Nanobody substitutions against a HicB family antitoxin

The target is a type II toxin-antitoxin system HicB family antitoxin from Oscillochloridaceae.

Target sequence: MQLTAVFEQTDDGWYVAWIEEVPGAITQGATLDEARDNLQDALTLVIEARRELAAQEAQGRAVVREPFVLAA

Starting nanobody (VHH), numbered sequentially rather than by an antibody scheme: QVQLQESGGGLVQAGGSLRLSCAASGRTDRLLTMGWFRKAPGKEREFVAAINLGDGSTYYADSVKGRFAFSRDNAKNTVYLQMNSLKPEDTAVYYCVAGFFSSPGITRAENYVYWGQGTQVTVSS

Computed backbone of the complex, before any changes:
Amino acid sequence: MQLTAVFEQTDDGWYVAWIEEVPGAITQGATLDEARDNLQDALTLVIEARRELAAQEAQGRAVVREPFVLAA
Amino acid sequence: QVQLQESGGGLVQAGGSLRLSCAASGRTDRLLTMGWFRKAPGKEREFVAAINLGDGSTYYADSVKGRFAFSRDNAKNTVYLQMNSLKPEDTAVYYCVAGFFSSPGITRAENYVYWGQGTQVTVSS
């Protein structure tokens, strides 16, 4: 499965970039390549933060965790 | 991980002032934005104010501009919202929020990963 990156050039020539499927994974860059690189970092931070928050909410409860892969 | 702890809410008469505080703890070095949202009964969550932690730029909803002022204490990882000239319509639970972005989408609640538990602000007429 893959995600969708969206890039939009603003009036000042910068690029705003975000991941459609992941709220909060949004960034900017002076060039398209910079915005692309920054978007990888933003997505990583958001995913890591959401995983940590989910673990905190389950703390003290009996839960089962397993990897889940979407079928193609 | 990051924890946000709000304080400073309470009951105040219309025209009065309150100062909200939000202390951020944990791995705060990657945060780029901190801010405040509020939720009143029967309304959706509303953007109130935010600060870019890099350059210090502040952003305000039109409904609070000129009455609320954002500030921070870099030494304490704490941000403040000074609320002046309070009105009954400012009554809400105020949430401190934080995210990993700097300016695009700053008014959208879904972009903020971290949320505090909220502090009640009640403005009586």

Every structure and binding outcome described here is computed, not measured.

The first step makes F101L+S103P in the binder's CDR3, and predicted binding is essentially unchanged. F101 rests against target I26, whereas the smaller leucine only grazes target G24 and I26. Proline lacks the hydroxyl of S103, and a hydrogen bond to target Q28 gives way to a faint contact. Elsewhere, binder R30 switches its salt bridge from target D41 to E48, and binder Q1 loses a hydrogen bond to target Q56. The starting design remains the incumbent, the best design so far.

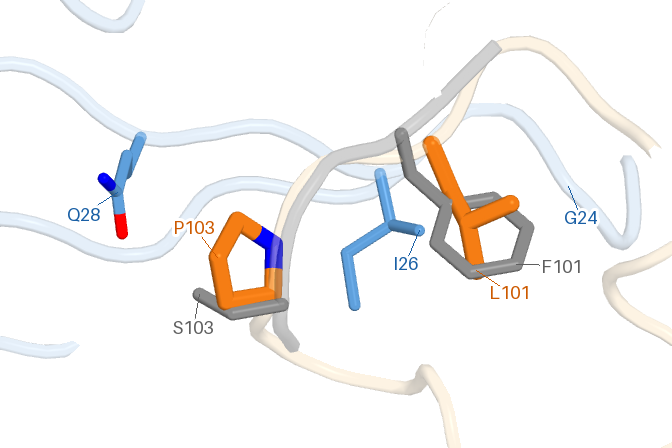
F101L+S103P near target G24, I26 and Q28, with old side chains in gray, new ones in orange and target residues in blue. In every panel, a dashed line is a polar contact in that particular model; the text goes by what most predictions agree on, which may be fewer bonds.

With F101S+P104R, the nanobody is predicted to bind more weakly. In the incumbent, F101 and P104 together cover target V16 and I26, two nonpolar strand residues. The variant cannot be placed reliably, so its contacts are unknown. A small polar serine and a charged arginine are plausibly poor partners for that surface, though neither can be blamed alone.

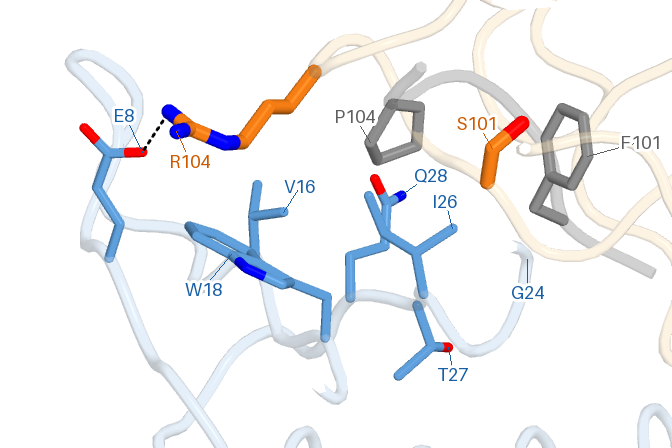
F101S+P104R with target E8, V16, W18, G24, I26, T27 and Q28.

F101L on its own leaves predicted binding about level. The leucine again makes only glancing contact with target I26, and binder R30 again trades target D41 for E48. The starting design appears to tolerate losing this ring, but gains nothing from it and stays the incumbent.

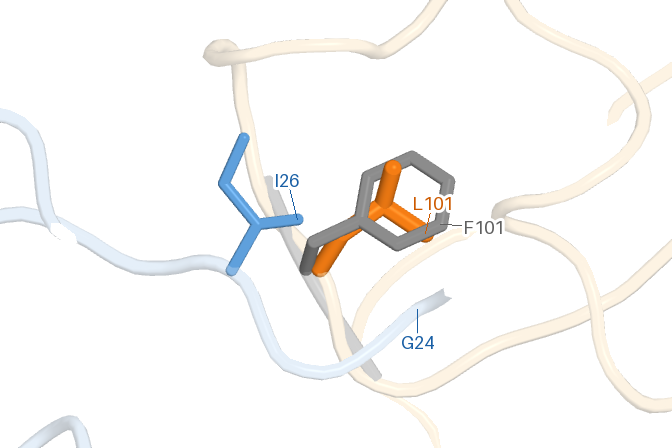
F101L beside target G24 and I26.

The next step, S102Y+P104M, brings a predicted gain. Tyrosine lies against target Q28, which S102 hardly reaches. Methionine keeps the proline's contacts with target V16 and I26 and extends to W18. Both larger side chains cover more of the target's strands, a likely source of the gain, although their shares cannot be separated. The pair is carried forward in a new incumbent.

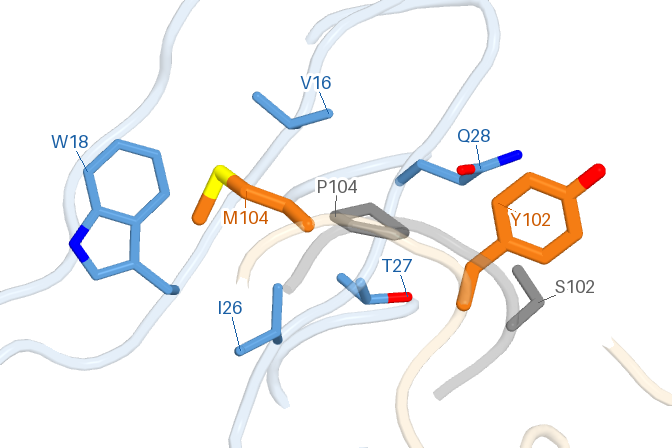
S102Y+P104M with target V16, W18, I26, T27 and Q28.

On this incumbent, F101L produces a large predicted loss. Contact with target I26 thins much as it did before, while binder V113 picks up target R50. These contacts do not explain why a previously neutral substitution is now so costly. One possibility is that the loop carrying Y102 and M104 depends more on the phenylalanine to seat it. F101 stays.

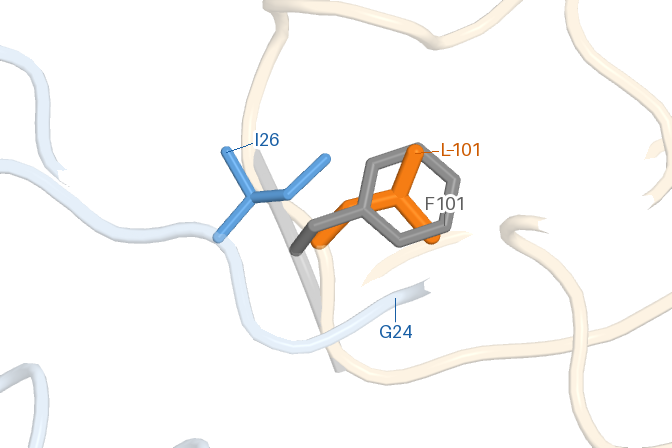
F101L and the nearby target residues G24 and I26.

R30M+Y102L makes the design less likely to bind, by the model. In CDR1, methionine preserves the arginine's contact with L45 on the target helix but has no charge to pair with target D41. In CDR3, leucine only skims target Q28, where tyrosine sits closely. Either loss could account for the result, and an added contact between binder Q1 and target E52 does not make up the difference.

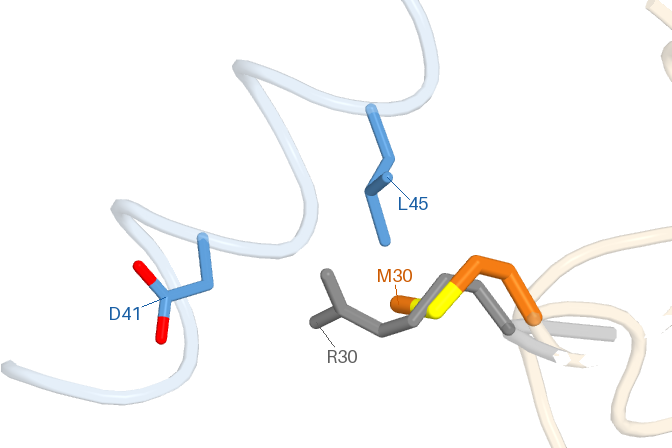
R30M next to target D41 and L45.

The F100I+Y114F variant is predicted to bind far more weakly. Both original residues face the target helix, F100 against L45, V46 and A49, and Y114 against A49 and L53. No dependable pose emerges for the variant. The shorter, branched isoleucine may fail to cover the helix as the ring does, but the tyrosine hydroxyl is removed in the same step, so the cause is unresolved.

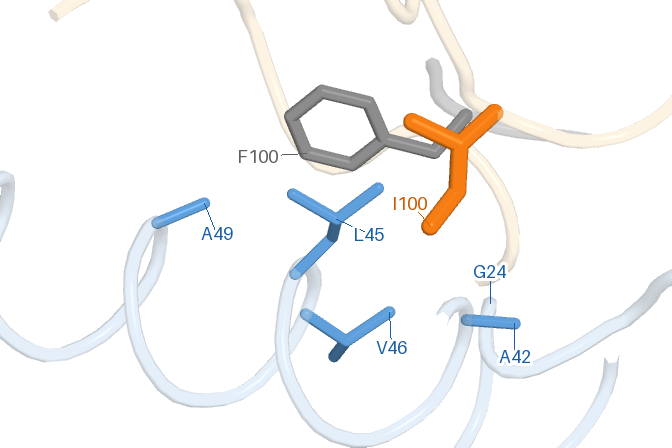
F100I among target G24, A42, L45, V46 and A49.

I106L makes no appreciable difference to predicted binding. Neither isomer holds a stable contact with the target from this CDR3 position, which fits the neutral result. Binder Q1 gains contact with target E52, but the incumbent is retained.

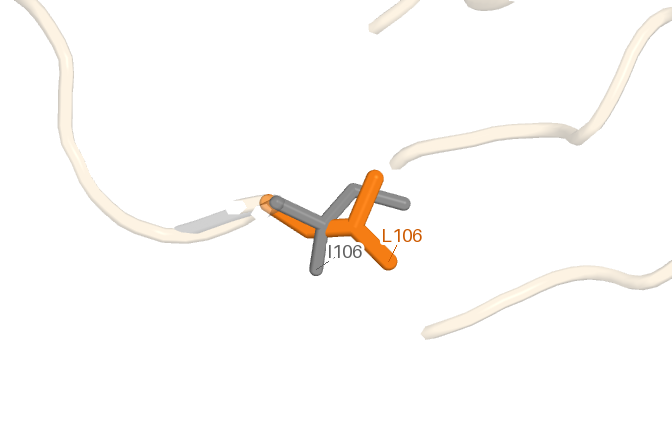
I106L, with no target residue close enough to be drawn.

A large predicted loss follows R30Y+Y114E. The incumbent uses R30 to engage target D41 and L45, and Y114 to cover target A49 and L53; the variant has no trustworthy placement to compare. Tyrosine cannot supply the salt bridge, and glutamate would bring a charge to a nonpolar stretch of helix. Either change, or both, could be responsible.

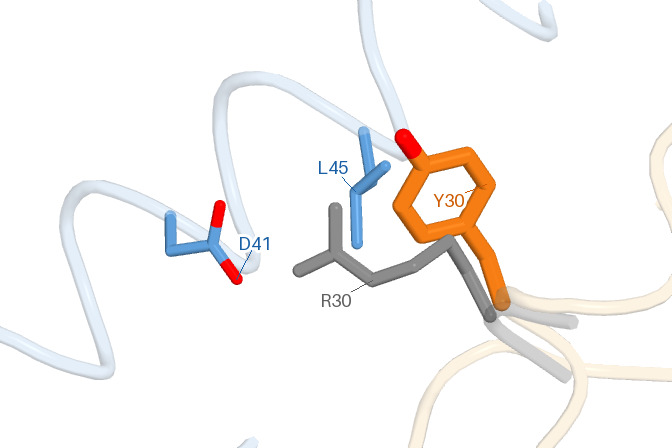
R30Y, with the variant laid onto the earlier design's pose, beside target D41 and L45.

M104F+Y114M is predicted to bind more weakly than the incumbent. The partners stay the same: target V16, W18 and I26 for binder position 104, and target A49 and L53 for position 114. Binder Q1 and V113 even add contacts with target E52 and R50, respectively, so the contacts alone do not explain the loss. Shape may matter, since a flexible chain becomes a rigid ring at one site and the reverse happens at the other.

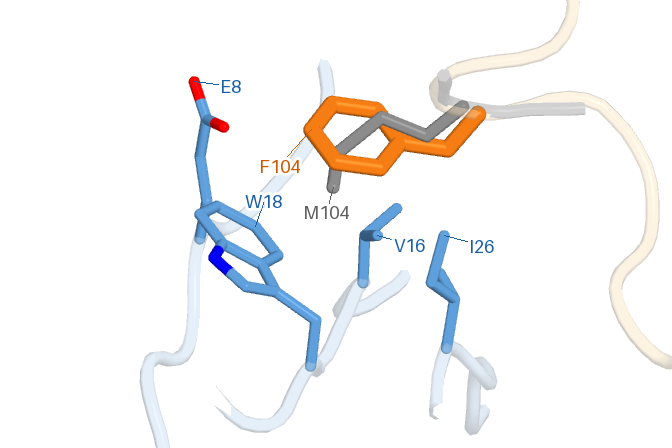
M104F with target E8, V16, W18 and I26.

After A109S, the design is about as likely to bind as before, by the model. Neither alanine nor serine engages the target consistently from this CDR3 position, so the added hydroxyl has no evident partner there. The contact between binder Q1 and target E52 appears again, and the substitution is not kept.

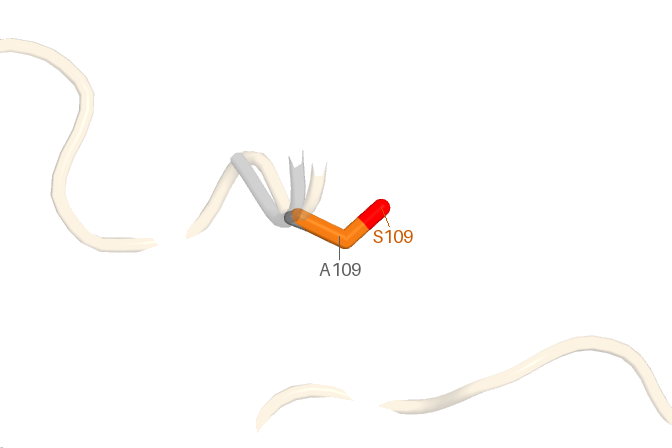
A109S, with no target residue within drawing distance.

Combining a CDR1 and a CDR2 substitution, L32N+G54S is predicted to bind more tightly. Neither position has a lasting contact with the target before or after, and the one new contact is between binder Y102 and target T27. An indirect effect on loop conformation is possible, but the contacts establish neither the mechanism nor which substitution matters. Both join S102Y+P104M in the incumbent.

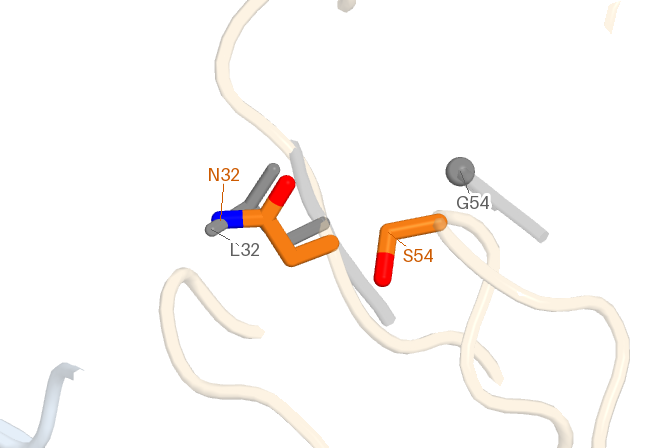
L32N+G54S on the binder, with no target residue near enough to show.

S103P, now made alone, gives a predicted gain. The serine that bonds to target Q28 in the starting design has no stable partner in the incumbent. Proline settles against target V16 and Q28, while the neighboring binder residue Y102 gives up target T27 and Q28. The ring adds nonpolar surface and may stiffen the loop in a useful shape. Its neutral showing in the first step came alongside F101L, in a different loop and with a hydrogen bond to lose, any of which might explain the difference. P103 is carried forward.

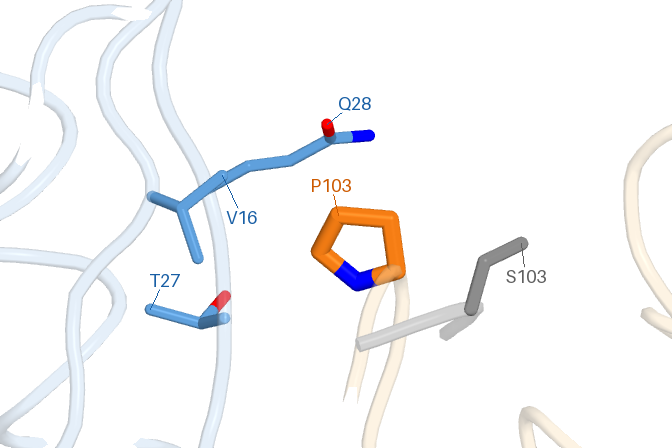
S103P alongside target V16, T27 and Q28.

F100L leaves the design much less likely to bind, by the model. Leucine still meets target L45 and V46 but falls short of A49. Binder R30 also loses its salt bridge to target D41, while binder Q1 gains contact with target Q56. This step isolates position 100 and suggests that hydrophobicity is not enough without the reach and breadth of the ring, a reading consistent with the earlier isoleucine variant.

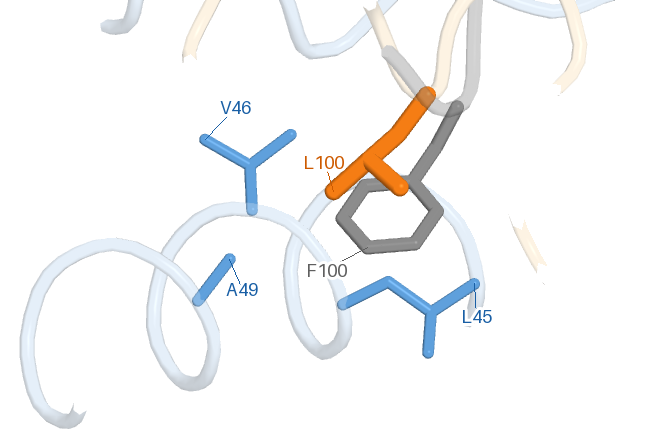
F100L facing target L45, V46 and A49.

With F101L+A109S, predicted binding holds roughly steady. F101 here touches target G24 and I26, and leucine retains I26, while position 109 still has no regular partner. Binder Y102 gains a backbone-to-backbone hydrogen bond with target T27. That bond, or the leucine's firmer hold on target I26 than in earlier steps, may offset the missing ring. The incumbent stands.

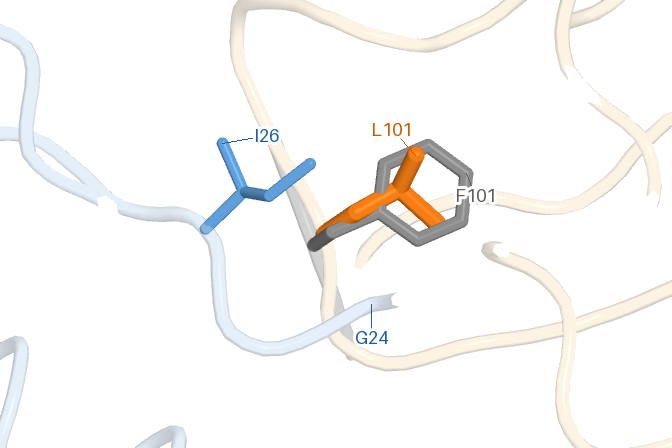
F101L shown with target G24 and I26.

For R30L+V113A, the result is a large predicted loss. In the incumbent, R30 pairs with target D41 and leans on L45, while V113 sits against target A49 and R50. The variant's pose is too uncertain to read. Leucine removes the charge and alanine shortens a nonpolar side chain, so the hold on the helix probably suffers at one or both sites.

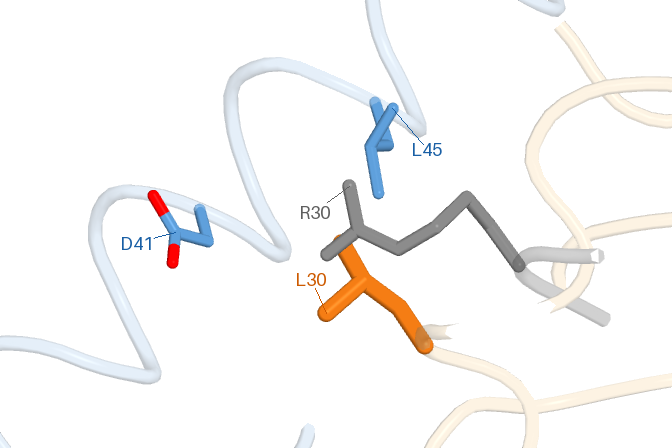
R30L near target D41 and L45.

The best design overall is the incumbent carrying L32N+G54S+S102Y+S103P+P104M. It is predicted to bind far more tightly than the starting nanobody, with moderate confidence in the modelled interface.

Final sequence: QVQLQESGGGLVQAGGSLRLSCAASGRTDRLNTMGWFRKAPGKEREFVAAINLSDGSTYYADSVKGRFAFSRDNAKNTVYLQMNSLKPEDTAVYYCVAGFFYPMGITRAENYVYWGQGTQVTVSS

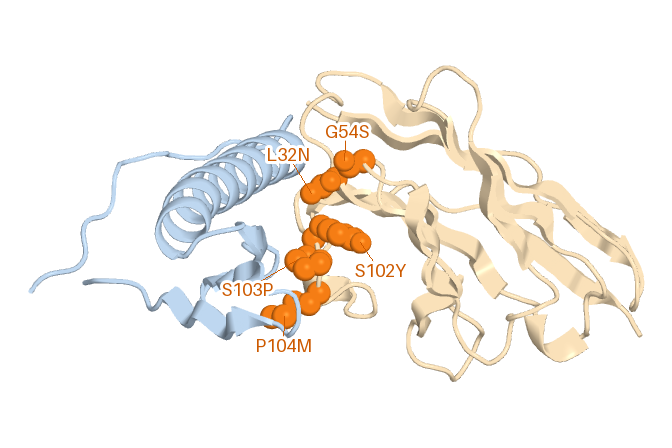
The whole final complex, with the target in pale blue, the binder in pale orange and side chains that differ from the start as orange spheres.

The predictions favor a binder that covers both the target's helix and its strands, mostly through CDR3. On the helix, the clearest preference is for phenylalanine at binder position 100, spanning target L45, V46 and A49. Around it, they favor a positively charged R30 opposite target D41, a nonpolar V113 by target A49 and R50, and an aromatic Y114 on target L53. Every variant that changes one of those three is a predicted loss, though each carries a second substitution.

On the strands, the model favors nonpolar side chains: proline at binder position 103 against target V16 and Q28, and a flexible methionine at 104 reaching target V16 and W18, the latter introduced together with Y102. Phenylalanine is the safer choice at 101, by target G24 and I26, because leucine ranges from neutral to very costly depending on the surrounding sequence. Binder N32 and S54 are favored as a pair despite having no steady contact. Binder E110 and N111 meet the target loop at P23 and G24, and Q1 hydrogen-bonds to target E52, but their importance is untested.

The predictions argue against shrinking F100, removing the charge of R30, or putting polar or charged side chains onto the target's nonpolar patches. Conservative changes at binder positions 106 and 109 offer no predicted benefit, and a substitution that looks neutral in one version of CDR3 needs checking again once its neighbors change.